Student: What is the target, and where does the binder sit?

Tutor: It is a phosphotyrosine protein phosphatase I domain-containing protein from Lewinellaceae. The site spans neighbouring helices and the C-terminal tail. All structures and outcomes here come from prediction, so real binding may differ.

Student: The target sequence is MKKILILCHYNTARSQMAEGYLKFFAGNLALVHSAGVENKNLHPLAFEIMDEDNIDIKEQHPKLATKLLKNKYDYLITFGQDIPSALLKQVRAKKHLHLDVDDPTLSTLDMEESFRNVRETIKKFILKFIGQELMDPVTT

The starting 80-residue minibinder is HKRLVSPEELGETFLAIKRMLARWPKMSQEEKEKSADELLEAFEFKVVEGVIKQAIKHEDDPKNIEHLKEILELVRKKAQ

The two are predicted to dock like this:
């Protein structure tokens, strides 16, 4: 069973969305943790936007990355450009995958639309990750 | 003529099958038939079959295994 760590800066939206997709669809293939450099509460729009796609994340909660550094991972997945390189160097992972996606909680315009756009971007990234890294090849 | 299924297509097919599995116990037979038709309209039968077989292989819950086998049997029938 693969071990996956998902990081973003706050662990209130982006990494929670990714955890939600991975746990719901691949929870029997992987052990999934998400964490942040800093913690805030789970953003209410993250719950609402994921619920719109029929993914329930109510049991998920923010975690500090520093509390997860003693583990070894098969994959590190990172979102955004605001994760300190010093922290990244402390994570022991066989493979690091990165998606440069902005924090929707910082949107200055339509925040709800920003959350939906980020959700779709993360969804596509996670589905590709599942197909590429967690499934066997299929030929037809 | 064989082709390698892309990671994107595998992931999308897997998502569709896991959503169908989650709803399966609450569906009527008519709803199950419609869901299978929709699945085969969206994805090639051989991709669906391959992904369901992997889902069965990795599943630990006997109820989910039974439901995946029911889904597999139904899509095989419809693809004939």
């Amino acid at each position: 069973m693969k071990k996956i760590l998902i990081l973003c800066h706050y662990n209130t939206a982006r990494s929670q969305m990714a955890e939600g997709y991975l746990k719901f669809f691949a929870g029997n293939l992987a052990l999934v943790h998400s964490a942040g450099v800093e913690n805030k509460n789970l953003h209410p729009l993250a719950f609402e936007i994921m619920d719109e796609d029929n993914i329930d994340i109510k049991e998920q909660h923010p975690k500090l990355a520093t509390k997860l550094l003693k583990n070894k991972y098969d994959y590190l997945i990172t979102f955004g450009q605001d994760i300190p390189s010093a922290l990244l160097k402390q994570v022991r992972a066989k493979k690091h995958l990165h998606l440069d996606v902005d924090d929707p909680t910082l949107s200055t315009l339509d925040m709800e639309e920003s959350f939906r756009n980020v959700r779709e971007t993360i969804k596509k990234f996670i589905l590709k990750f599942i197909g590429q890294e967690l499934m066997d090849p299929v030929t037809t | 003529h064989k082709r390698l299924v892309s990671p994107e297509e595998l992931g999308e097919t897997f998502l569709a099958i896991k959503r169908m599995l989650a709803r399966w116990p609450k569906m009527s037979q008519e709803e199950k038939e419609k869901s299978a038709d929709e699945l085969l309209e969206a994805f090639e039968f051989k991709v669906v079959e391959g992904v369901i077989k992997q889902a069965i292989k990795h599943e630990d819950d006997p109820k989910n295994i039974e439901h995946l086998k029911e889904i597999l049997e139904l899509v095989r029938k419809k693809a004939q």

What does V48I/G50A do? Both positions lie in binder helix 3, without steady target contact.

Tutor: The modelled interaction gets stronger, making this candidate the incumbent. A50 rests against target V138, I48 has no steady partner, and binder E44 loses contact with target T140. Alanine may add nonpolar contact and steady the helix, but neither replacement can be credited alone.

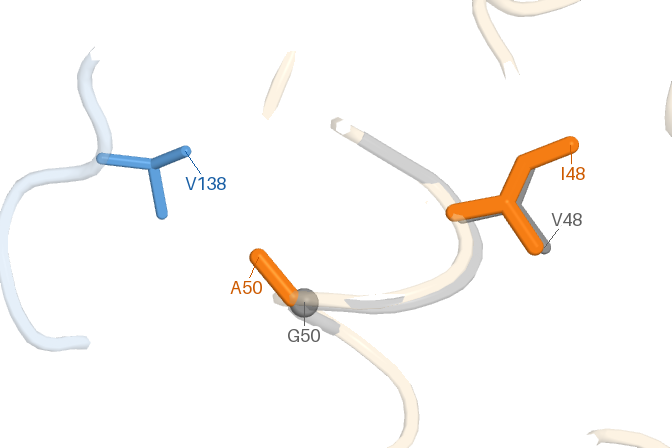
V48I/G50A near target V138, with old side chains gray, new ones orange and target residues blue. Here and below, any dashes link polar atoms that lie close in one sampled model; the description keeps to bonds found in a majority of the models.

Student: And L4E? This binder loop leucine only grazes target P137, V138 and T139.

Tutor: It ranks about the same, so the incumbent stays. Glutamate grazes the same residues, and binder K2 gains contact with target T139. The leucine's greasy surface seems to contribute little here.

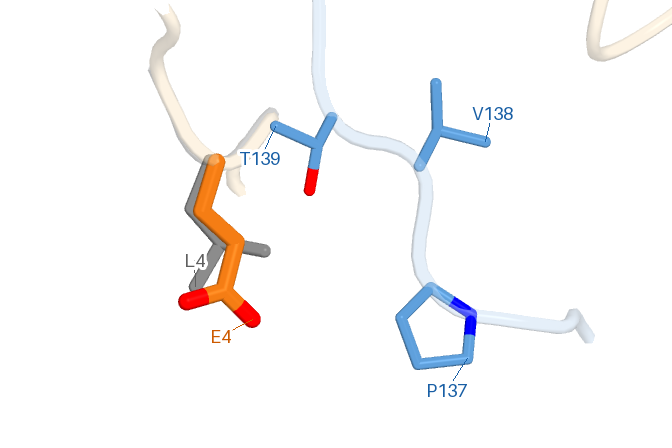
L4E beside target P137, V138 and T139.

Student: H58, in binder helix 3, leans on target L29 and hydrogen-bonds through its backbone to target N28. What about H58N?

Tutor: Predicted binding is essentially unchanged. Asparagine keeps both interactions, which suggests that neither needs the histidine ring.

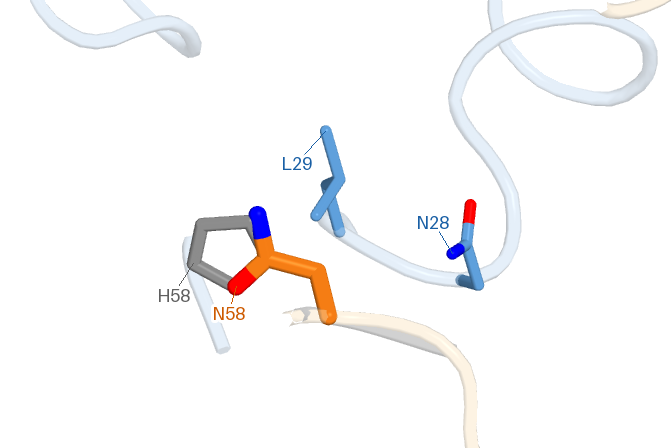
H58N with target N28 and L29.

Student: P7, in binder helix 1, rests against target Q132. How does P7Q fare?

Tutor: It ranks far worse, although glutamine touches target G131 as well as Q132. The contacts don't explain this. Proline's rigid ring may help set the start of the helix.

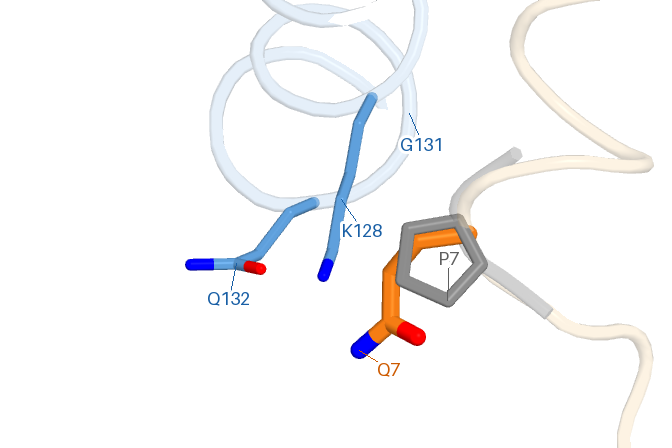
P7Q near target K128, G131 and Q132.

Student: What about K18M/Q54K? In binder helix 1, K18 lies against target F25 and hydrogen-bonds to N28. In helix 3, Q54 touches target D136 and hydrogen-bonds to its backbone.

Tutor: The pair is predicted to impair binding greatly. M18 still meets F25 but cannot make lysine's hydrogen bond. K54 swaps its backbone bond for a salt bridge with D136 and touches target L29 and M135, while binder K46 leaves target T140. The lost hydrogen bonds may matter, but either replacement could be responsible.

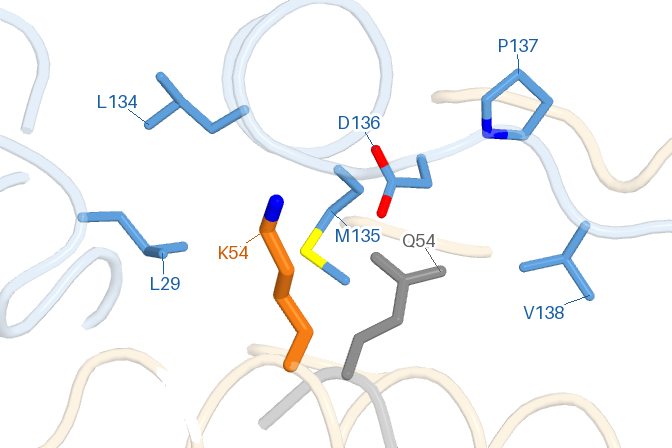
Q54K near target L29, M135 and D136.

Student: R19, in binder helix 1, touches target F25, forms a salt bridge and a hydrogen bond with target D53, and sits near the like-charged target K123. What happens with R19G?

Tutor: The ranking hardly moves. Glycine gives up D53 and only brushes F25, while binder K18 gains a hydrogen bond to the F25 backbone. That bond, and relief from K123's repulsion, may offset the loss.

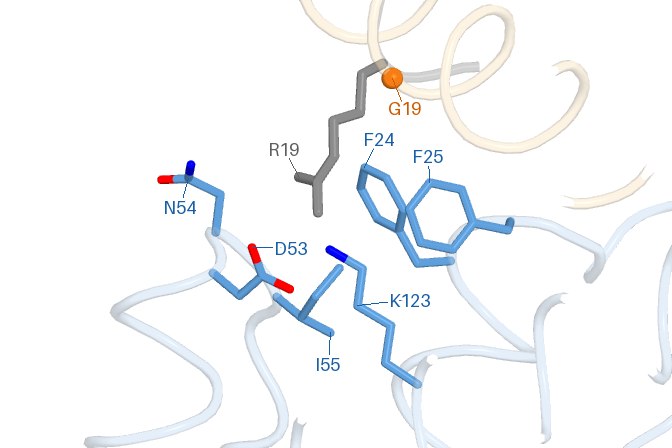
R19G near target F25, D53 and K123.

Student: And E8R? E8, in binder helix 1, lies against target K128 and forms a salt bridge with it.

Tutor: The modelled interaction gets much weaker. The bridge disappears, and arginine sits against the similarly positive target K124. Binder F14 loses target I130, and binder K18 and R19 lose target F25, as L15 and R19 pick up target F24. Charge repulsion probably displaces the helix.

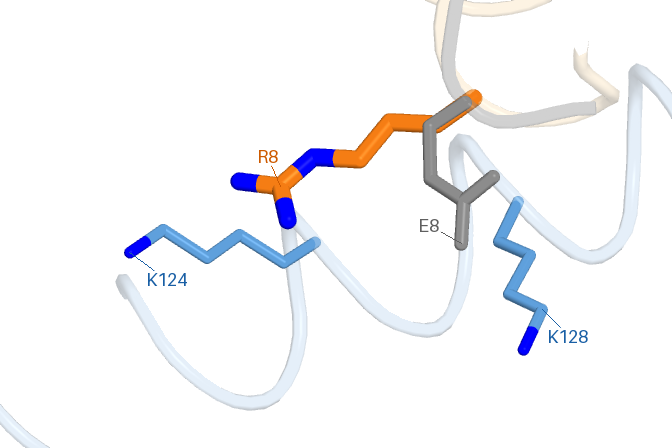
E8R with target K124 and K128.

Student: K2, in the binder's opening loop, just skims target T140. Does K2E matter?

Tutor: The prediction shows no real difference. Glutamate skims target T139 and T140, and this peripheral position appears to accept either charge.

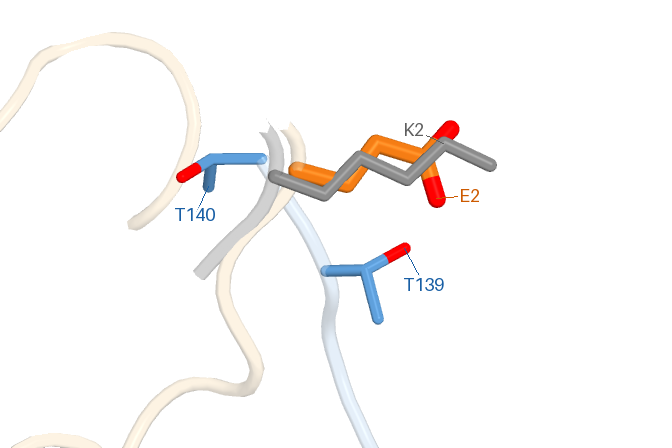
K2E beside target T139 and T140.

Student: What about D60K, in a binder loop with no steady target contact?

Tutor: It is predicted to improve binding and becomes the incumbent. K60 has no steady contact either, but binder K18 gains a hydrogen bond to the backbone of target F25. Any benefit is presumably indirect, perhaps through the loop's shape or the binder's charge.

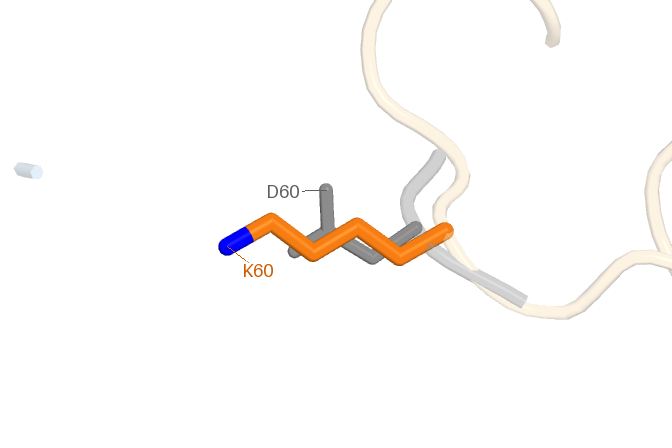
D60K, with no target residue close enough to draw.

Student: How does L4E fare on this incumbent, where the leucine still grazes target P137, V138 and T139?

Tutor: This time it ranks worse and is dropped. E4 settles against T139, but binder K18 loses its hydrogen bonds to target F25 and N28, and binder E12 leaves target L127. The replacement's effect seems to depend on the rest of the binder.

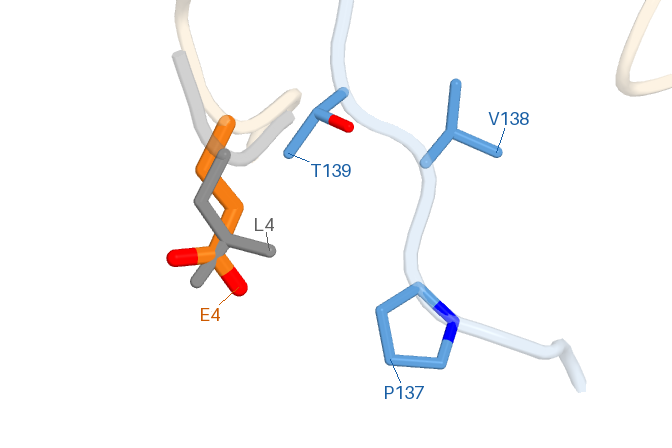
L4E next to target P137, V138 and T139.

Student: E12, in binder helix 1, touches target L127. What does E12A do?

Tutor: Predicted binding holds level. Alanine still reaches L127, though binder H58 loses its backbone bond to target N28. A nonpolar partner like leucine presumably has little use for glutamate's charge.

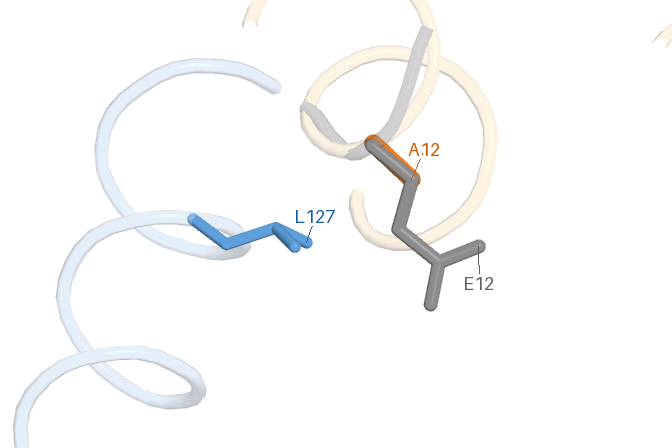
E12A beside target L127.

Student: L15, on the same helix, sits against target F25 and L127. What about L15F?

Tutor: It ranks about even with the incumbent. The ring keeps both partners and adds target K123, but binder E12 loses L127 and binder K18 loses its hydrogen bonds. The extra bulk may cost as much as it brings.

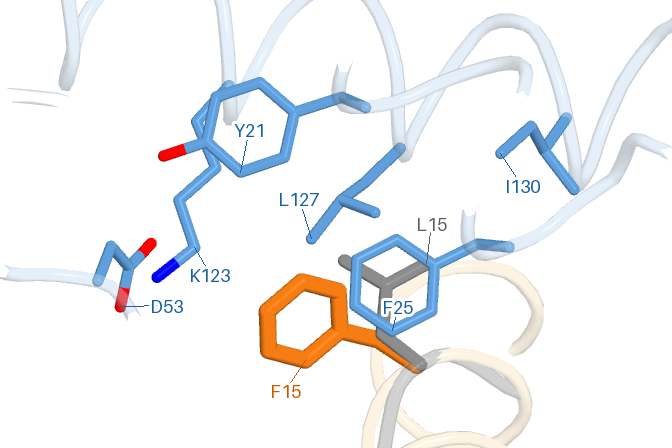
L15F among target F25, K123 and L127.

Student: And L15G, replacing that same leucine against F25 and L127?

Tutor: The modelled interaction gets stronger, and this candidate takes over as incumbent. Glycine makes only faint contact with those residues, and binder E12 loses its hold on L127. Removing the side chain might let the helix settle better, but the contacts don't establish why it helps.

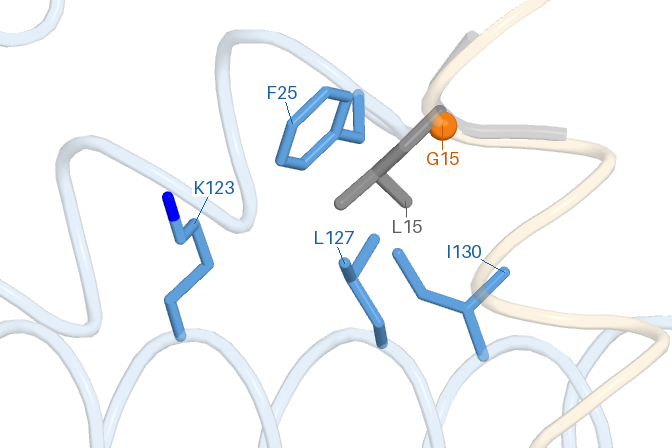
L15G facing target F25, K123 and L127.

Student: What about R19K/E59I? Binder R19 now touches target F24 and F25 and still pairs with D53 near K123. E59, in a binder loop, brushes target N28.

Tutor: The predicted interaction is much the same. Lysine, also long and positive, reproduces arginine's contacts, and I59 still brushes N28, while binder K18 loses its bond to N28. Together with R19G, this suggests position 19 is tolerant.

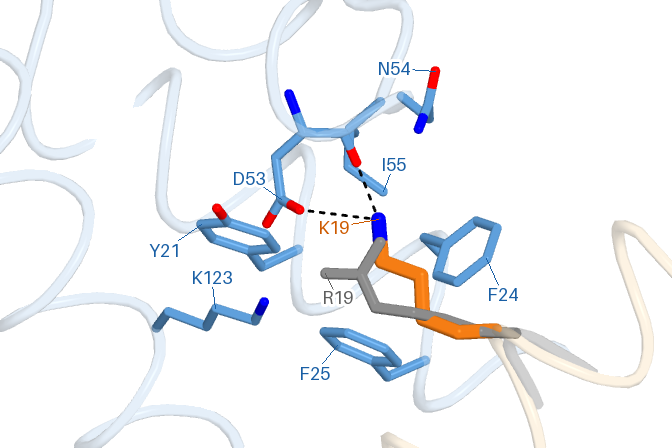
R19K near target F24, F25, D53 and K123.

Student: And E44F/E59K? These binder loop glutamates lightly touch target T140 and N28, respectively.

Tutor: That candidate ranks far worse. Neither new residue has steady target contact, binder K18 loses its hydrogen bonds, and binder R19 leaves target F25. Altered loops may shift the binder's fit, though the blame cannot be divided between the replacements.

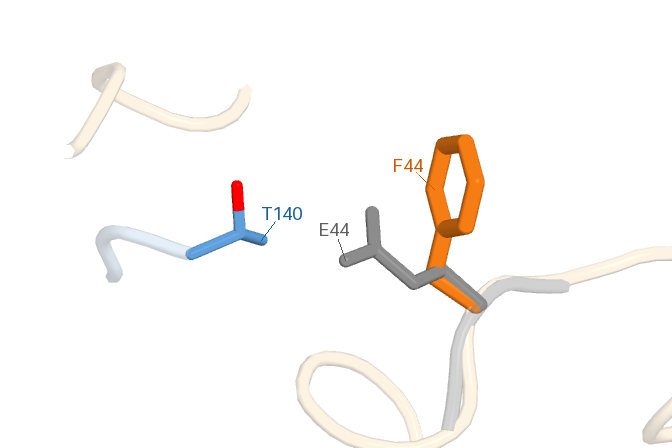
E44F near target T140.

Student: What does E12D/Q54Y do? Binder E12 now skims target K124 and L127, while Q54 touches target D136 and bonds to its backbone.

Tutor: It leaves the ranking roughly where it is. D12 skims only L127. Y54 lies against target L29, M135 and D136 and hydrogen-bonds to the backbone of target L134 instead. Binder F14 gains L29, and K60 touches N28 as K18 loses its bond there. Tyrosine may simply trade one backbone anchor for another.

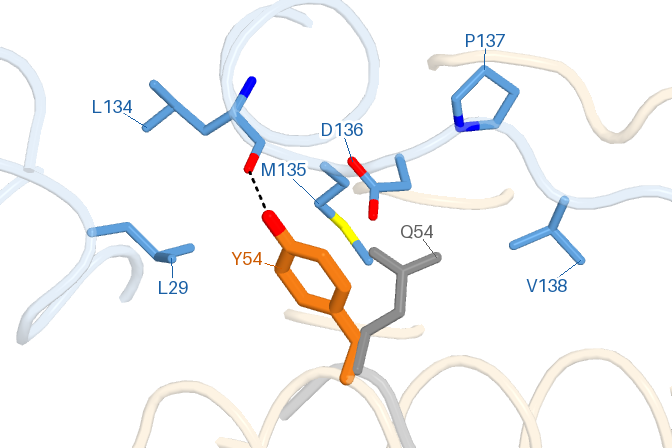
Q54Y among target L29, L134, M135 and D136.

Student: Which design comes out best?

Tutor: The incumbent carrying L15G/V48I/G50A/D60K. It ranks far better than the start, and its interface is predicted with confidence.

Its sequence is HKRLVSPEELGETFGAIKRMLARWPKMSQEEKEKSADELLEAFEFKVIEAVIKQAIKHEKDPKNIEHLKEILELVRKKAQ

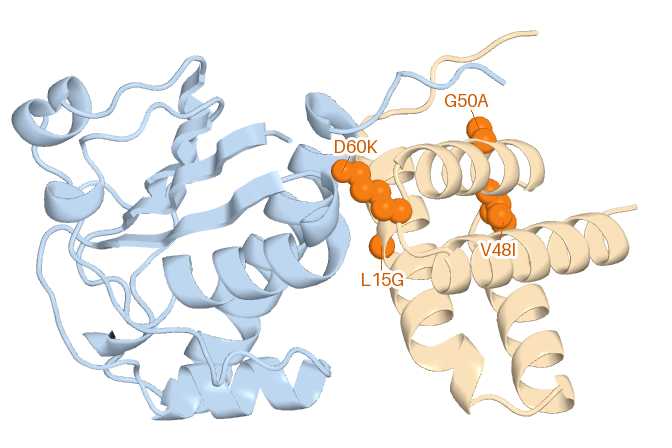
The final complex, with the target pale blue, the binder pale orange and side chains that differ from the start as orange spheres.

Student: So what does this target want from a binder?

Tutor: The predictions favor an acidic residue at binder position 8, facing target K128, and proline at 7, beside target Q132. Nonpolar binder residues L10, F14, A50 and V51 cover target I130, M135 and V138, while the backbones of binder R3 and V5 hydrogen-bond to target T140 and V138. Of these, only position 50 is varied, so their importance is inferred from the structure.

Binder K18 and Q54 supply hydrogen bonds to the target backbone, and designs with a donor at both positions generally fare well, though K54 alongside M18 does not. At 15, glycine ranks above leucine or phenylalanine. Binder positions 2, 12, 19 and 58 tolerate the replacements tried.

The predictions argue against arginine at 8, glutamine at 7, the pairs K18M/Q54K and E44F/E59K, and L4E once K60 is present. They favor lysine at 60 even without steady target contact, so added contact alone is a poor guide here.